An antibody Fv against a DUF5615 domain-containing protein

The starting design was an antibody Fv that sat against a charged patch of helices and loops on a DUF5615 domain-containing protein from Streptosporangiales. All structures and binding effects here were computed rather than measured, and could be mistaken.

Target: MNFLVDENLSPRVAELLTKAGHDAVHVRDLQATRAPDTTIMELAVADSRTIISADTDFGALLAHARATEPSVILVRELMELRPPDLVNVILANLEVLEQHLQTGAIAAFTTGGIRVRALPLR

Starting design: VH: QVQLKESGPGLVAPSQSLSITCTVSGFSLTSRGVNWVRQPPGKGLEWLGMISLSGDEYYNSALKSRLSISKDNSKSQVFLKMNSLHTDDTARYYCARSKGEAMDYWGQGTTLTVSS VL: DIQMTQSPASLSASVGETVTITCRASGNLDNSLAWYQQKQGKSPQLLVYYTDRLADGVPSRFSGSGSGTQYSLKINSLQPEDFGSYYCQHDNLEVVTFGGGTKLEIK

Computed backbone of the complex, before any changes:
């Protein structure tokens, strides 16, 4: 899968996803550090990337725009994990999530499980 | 009320083996990794290794041949083993919970003295 | 492995002064740097993680900064309880490294 890792996550997350056989970049690699969330969304759409971020504001932005893309993986509740552990949690769940993320979804990882909502948000 | 507590033998002869247990409460060993760190008297902190939530083990490069870290998730226990002890291994041994790439909760530590 | 150099090794200061402790690395840390305080005879306590994020319960007179190979801990308006040792720490995802420590003493 194609990923864009937001600034609030370590560049190591993108490196580990790439090592696992995915196409992942960090916003630093696009010279987009400190870019607004709307710019991050545009970059993700242009390259057909799923955003991985701890910033829950992406949900509100997608809802306001009634957007069908980009897909977003929210990991705010996983921020206490080391990058290898965070990536392993994501990878362990991609088989279930991949179809949803390819058609447009928000997948939120919580301590109680994964919540998936199809885009566009109501 | 996250807590970690180390328990060990206190005094051990050179060339013997060390076994220290870290008992944790207030969190699951399947949700966070645990680190081992030692501090010789009057000296700084030295990381020994860690075990991740999934059971992956990482070791200090200089000590790797003498160290083994394991855990029992159901007992909330993490184990440190060190073989071939030297007097230089005399230190206070801590376990500490991972918080991302740092360590947020530390045990009180247990003192190991290696003396002939 | 990353090499970590803390400076100064020891520092004397008075209550109310502002002090800065520096940690320098042999390679880029990607902001993965933490600071710990250790009072005499006690366990280390996390002050700052990921360069500038204050741990829960840490007074706002502590602040971290830096990027790349150089990072700093600043303590504004020193209090009596701030005297002790300070350590920086990096995790390169394989090995964790501590700085050599800085002892902060009352003048």
């Amino acid at each position: 899968m194609n990923f864009l890792v937001d600034e609030n996550l370590s560049p190591r997350v993108a490196e580990l996803l790439t090592k696992a056989g995915h196409d992942a970049v960090h916003v630093r690699d696009l010279q987009a550090t400190r870019a607004p969330d709307t710019t991050i969304m545009e970059l993700a759409v242009a390259d057909s990337r799923t955003i991985i971020s701890a910033d829950t504001d992406f949900g509100a932005l997608l809802a306001h725009a009634r957007a069908t893309e980009p897909s977003v993986i929210l990991v705010r509740e996983l921020m206490e994990l080391r990058p290898p552990d965070l990536v392993n949690v994501i990878l362990a769940n991609l088989e279930v999530l991949e179809q949803h993320l390819q058609t447009g979804a928000i997948a939120a990882f919580t301590t109680g499980g994964i919540r998936v909502r199809a885009l566009p948000l109501r | 009320q996250v807590q970690l507590k180390e328990s060990g033998p206190g005094l051990v002869a050179p060339s013997q083996s060390l076994s220290i247990t870290c008992t944790v409460s207030g969190f699951s060993l399947t949700s966070r990794g645990v680190n081992w760190v030692r501090q010789p008297p009057g000296k700084g902190l030295e990381w020994l290794g860690m075990i991740s939530l999934s059971g992956d083990e990482y070791y200090n490069s200089a000590l790797k041949s003498r160290l083994s870290i394991s855990k029992d998730n159901s007992k909330s226990q993490v184990f440190l083993k060190m073989n071939s002890l030297h007097t230089d291994d005399t230190a206070r041994y801590y376990c500490a919970r991972s918080k991302g790439e740092a360590m947020d909760y530390w045990g009180q530590g247990t003192t190991l003295t290696v003396s002939s | 492995d990353i090499q970590m150099t803390q400076s100064p090794a020891s520092l004397s200061a008075s209550v109310g002064e502002t002090v800065t402790i520096t940690c320098r690395a042999s390679g880029n840390l990607d902001n993965s740097l933490a600071w710990y305080q250790q009072k005499q005879g006690k366990s280390p306590q996390l002050l700052v993680y990921y360069t500038d994020r204050l741990a829960d319960g840490v007074p706002s007179r502590f602040s971290g900064s830096g990027s790349g190979t150089q990072y700093s801990l600043k303590i504004n308006s020193l209090q009596p309880e701030d005297f002790g040792s300070y350590y920086c720490q990096h995790d390169n995802l394989e090995v964790v490294t501590f700085g050599g420590g800085t002892k902060l003493e009352i003048k």

Numbering is sequential along each chain, and residues without a VH or VL label belong to the target. VH R32, K99 and G100 gathered around E80, while VH M50 and VL D91 flanked R82. VH L53 rested on D85, VL L93 lay against R12, P83 and P84, and VL D30 formed a salt bridge with R28.

The first trial changed VH S to Y at position 52, VH D to T at 56 and VL Y to I at 50. The old residues only grazed D85, N88 and S10, respectively. This binder was predicted to bind far more weakly than the start and was set aside. It had no reliable pose, so the contacts could not explain the loss.

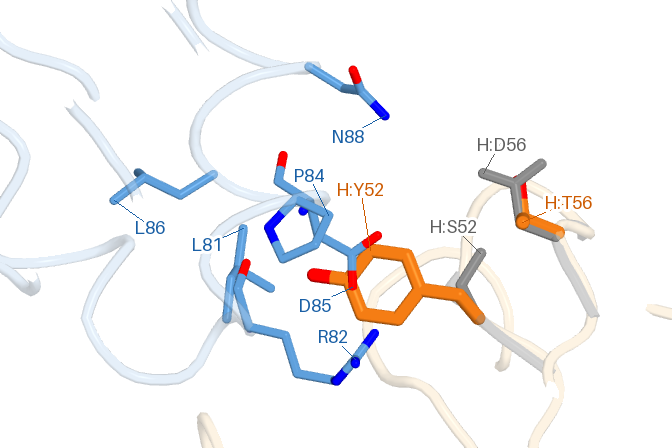
VH S52Y and D56T near R82, D85 and N88, with the variant overlaid on the earlier pose (old side chains gray, new orange, target blue). Throughout, dashed lines are the polar contacts of just the one model drawn; a bond that most other predictions lack is treated as absent in the text.

The second trial changed VH Y to F at position 58 and S to D at 98. Both old residues brushed R82. The predicted outcome was a loss, and the pair was dropped. VH D98 packed against R82 but also approached D85, so repulsion between the acids may have outweighed new contacts with R12 and S10.

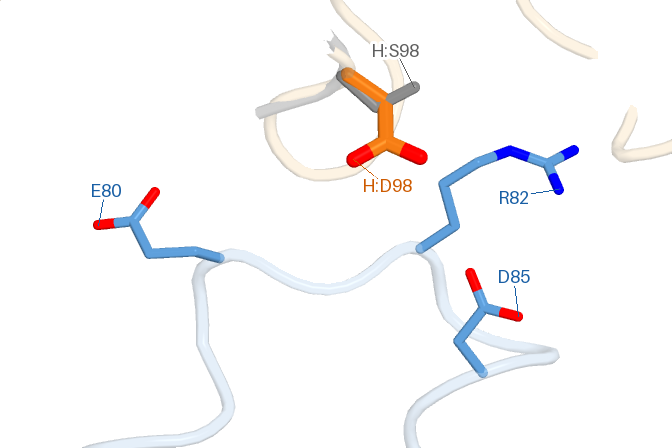
VH S98D beside E80, R82 and D85.

Next came VH Y to D at position 58, VH M to F at 103 and VL D to Y at 30. VH Y58 skimmed R82 and P84, VH M103 made no lasting contact, and VL D30 paired with R28. All told, the variant was expected to bind far more weakly, and it was discarded. VH D58 gained a salt bridge to R82, but VH M50 lost its packing there, and VL Y30 lay on R12. Giving up the only salt bridge to R28 may have contributed.

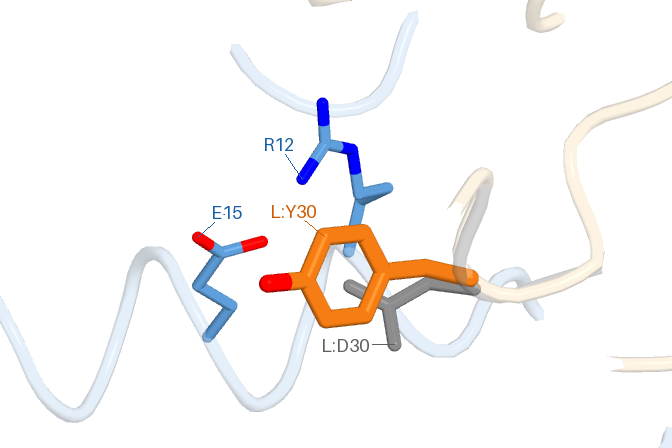
VL D30Y near R12 and E15, with the old binder overlaid on the new pose.

The fourth trial changed VH G to A at position 100, whose backbone hydrogen-bonded to that of E80, and VL N to D at 31, which had no stable contact. In prediction the pair outperformed the start, and it became the working design. VH A100 kept the backbone bond, VL D31 added a salt bridge to R28, and VH S98 settled against R82. The extra charge pair plausibly helped, as might a less flexible loop, but neither substitution was tested alone.

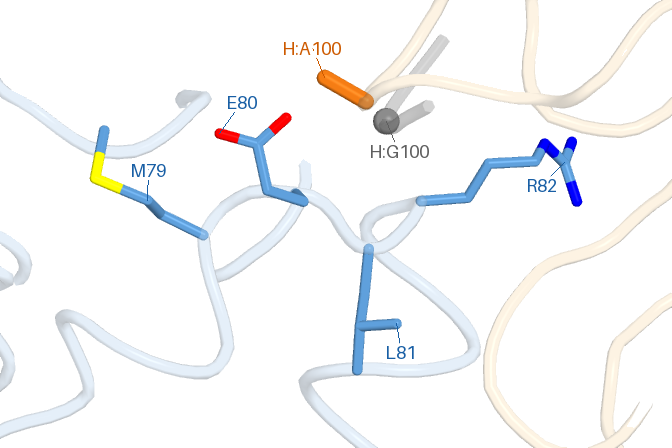
VH G100A beside M79, E80, L81 and R82.

The fifth trial changed VH M to W at position 50, VH A to Y at 100 and VL D to Q at 91. VH M50 packed on R82, VH A100 bonded to the E80 backbone, and VL D91 held R82 by charge and R12 by a backbone hydrogen bond. Predicted binding deteriorated sharply, and the working design stood. No dependable pose emerged. Two bulky rings may have crowded the site just as R82 lost its acidic partner.

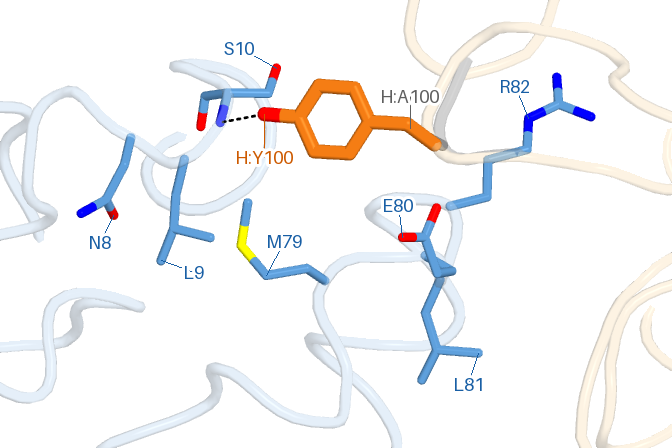
VH A100Y near N8 to S10 and M79 to R82.

The sixth trial changed VL L to F at position 29, D to N at 30 and S to D at 32. All three old residues touched R12, and VL D30 also paired with R28 while sitting near the like-charged E15. Had these been adopted, the target would be expected to be held more weakly, so they were not. VL D32 bonded to S10 and R12, but VL N30 formed no salt bridges and VL F29 lost the backbone bond to R12. The gains apparently did not cover the losses.

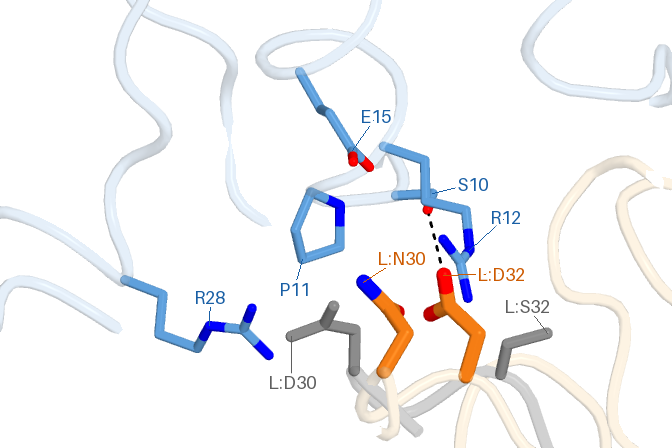
VL D30N and S32D among S10, R12, E15 and R28.

The seventh trial changed VH M to E at position 50, which packed on R82, and VL L to V at 93, which touched R12, L16, P83 and P84. This binder was predicted to bind about as strongly as the working design, which stayed. VH E50 paired with R82 but neared D85, so attraction and repulsion may have cancelled. VL V93 lost L16 and P83 while retaining a backbone bond to R82.

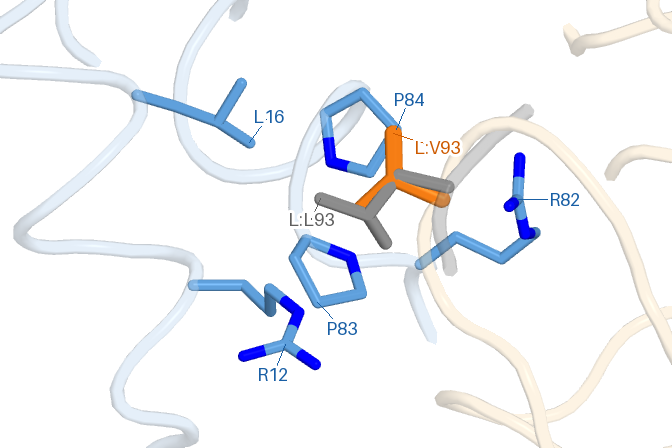
VL L93V among R12, L16, R82, P83 and P84.

The eighth trial combined VL L to V at position 93, in that same patch, with VH K to F at 99, where lysine formed a salt bridge with E80. The computed outcome was an improvement, and both were carried forward. VH F99 packed on E80, and VL Y50 gained a bond to the L9 backbone. Since valine had also appeared in the previous, neutral trial, the ring was the likelier contributor, perhaps by burying more surface while VH R32 balanced the charge of E80.

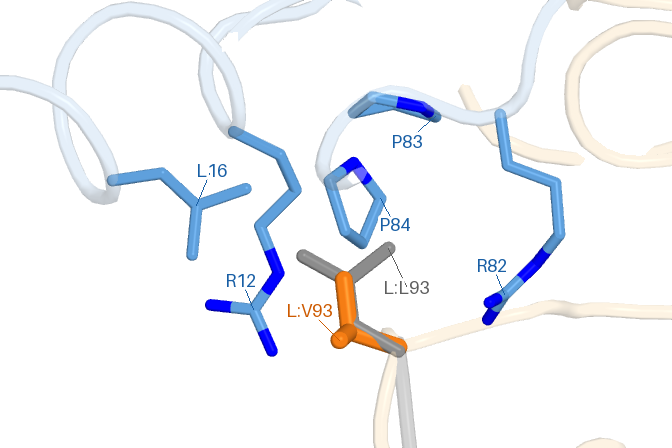
VL L93V with R12, L16 and R82 to P84.

The ninth trial changed VH R to Y at position 32, which formed a salt bridge with E80, and VL N to T at 92, which grazed R12. Overall, the variant was modelled to bind far more weakly and was rejected. VL T92 still only grazed R12, and VH Y32 hydrogen-bonded to E80. With VH K99 already gone, E80 had lost its remaining positive partner, a likely cost.

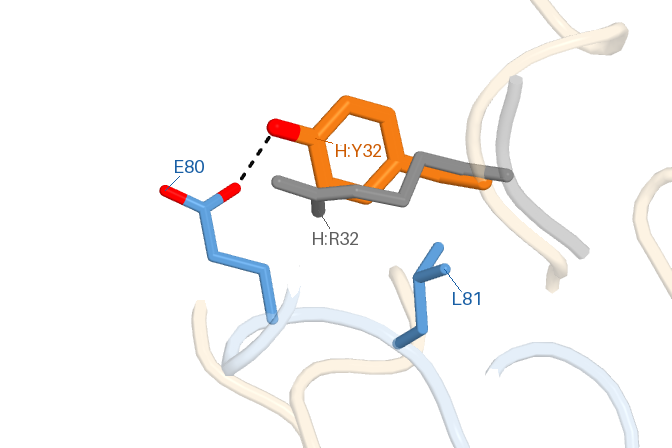
VH R32Y beside E80 and L81.

The tenth trial changed VL D to W at position 91, the salt-bridge partner of R82, and VL N to A at 92, lightly touching R12. The pair fell far short of the working design in prediction and was not kept. Its pose was uncertain, consistent with R82 needing a compact acid here.

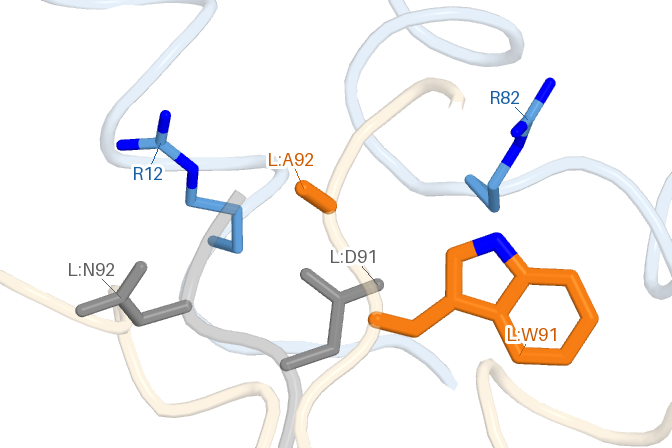
VL D91W and N92A near R12 and R82.

The eleventh trial changed VH R to N at position 32, paired with E80, and VH L to P at 53, resting on D85. Predicted binding deteriorated, leaving the working design unchanged. VH N32 scarcely reached E80, though VH R97 took up a salt bridge there, and VH P53 still met D85. Packing on P11 and R12 was lost, suggesting a less snug fit.

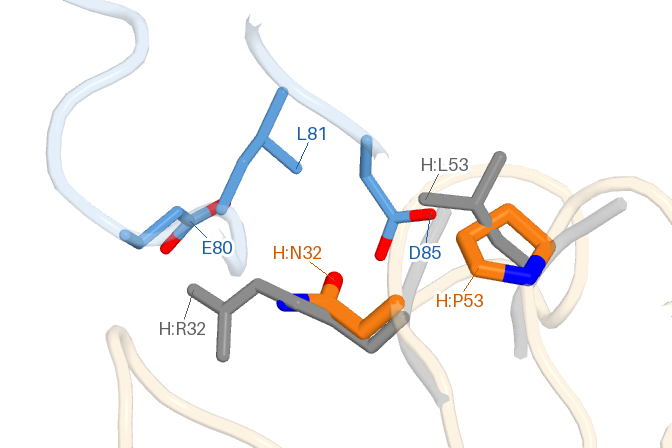
VH L53P and R32N near E80, L81 and D85.

The twelfth trial changed VH E to N at position 101, VL D to L at 30 and VL V to A at 95. VH E101 touched S10 and P83, VL D30 contacted P11 and R28 close to E15, and VL V95 had no lasting contact. With these adopted, the target was expected to be held more tightly, and they entered the working design. VL L30 packed on P11 and R12, while the other two made no stable contact. Leucine may have relieved repulsion from E15 while VL D31 held R28. Asparagine at VL 30 had been part of a loss, however, so removing charge may not suffice, and the credit remained shared.

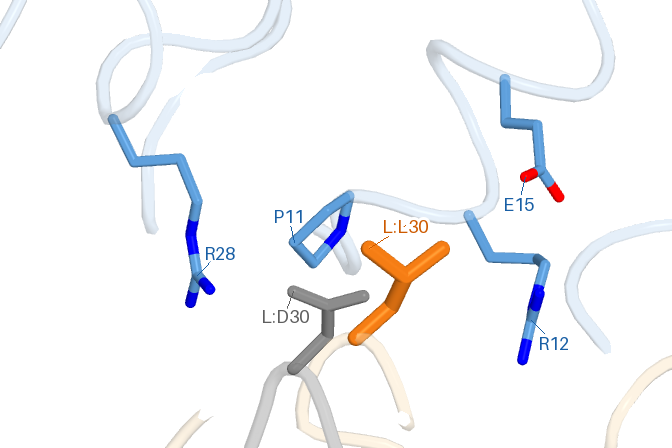
VL D30L among P11, R12, E15 and R28.

The thirteenth trial changed VH R to K at position 32 and L to H at 53, the contacts for E80 and D85. This binder was predicted to bind more weakly and was passed over. Both contacts survived, salt bridge included, so they did not explain the decline.

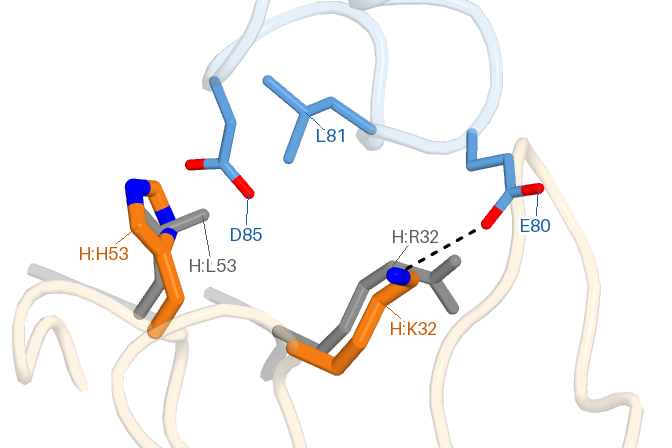
VH R32K and L53H near E80, L81 and D85.

The fourteenth trial changed VL D to V at position 31 and D to S at 91, the partners of R28 and R82. The predicted outcome was a large loss, and neither was retained. No convincing pose remained, probably because two arginines lost their countercharges together.

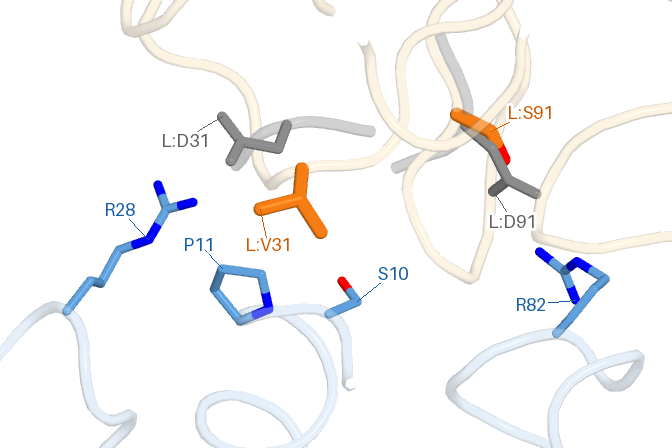
VL D31V and D91S near P11, R28 and R82, with the variant overlaid on the earlier pose.

The best design came from the twelfth trial and was predicted to bind far better than the start, with a confidently modelled interface. It carried VH K99F, G100A and E101N, and VL D30L, N31D, L93V and V95A.

Final design: VH: QVQLKESGPGLVAPSQSLSITCTVSGFSLTSRGVNWVRQPPGKGLEWLGMISLSGDEYYNSALKSRLSISKDNSKSQVFLKMNSLHTDDTARYYCARSFANAMDYWGQGTTLTVSS VL: DIQMTQSPASLSASVGETVTITCRASGNLLDSLAWYQQKQGKSPQLLVYYTDRLADGVPSRFSGSGSGTQYSLKINSLQPEDFGSYYCQHDNVEAVTFGGGTKLEIK

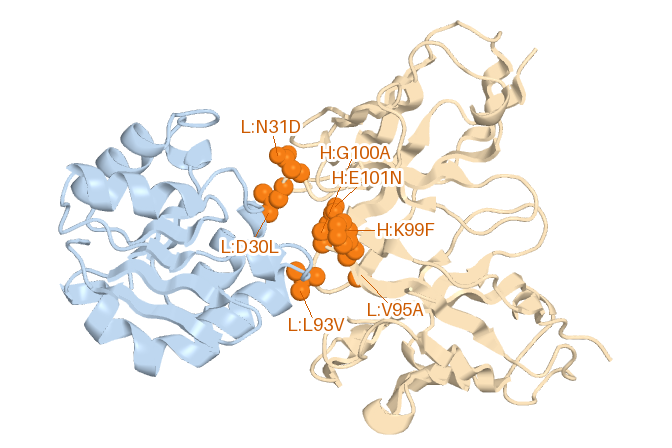
The final complex, with the target pale blue, the binder pale orange and the changed side chains as orange spheres.

The predictions favor acids at VL 91 and VL 31 for R82 and R28, and arginine at VH 32 for E80. Around these charge pairs they favor nonpolar packing: phenylalanine at VH 99 against E80, methionine at VH 50 against R82, leucine at VH 53 against D85, leucine at VL 30 over P11 and R12, and valine or leucine at VL 93 by P84. A small residue at VH 100 suits the backbone bond to E80. They argue against replacing VL D91 or VH R32, leaving R28 unpaired, or expecting gains from acids near D85. Because substitutions were always tried in groups, each preference remains an inference.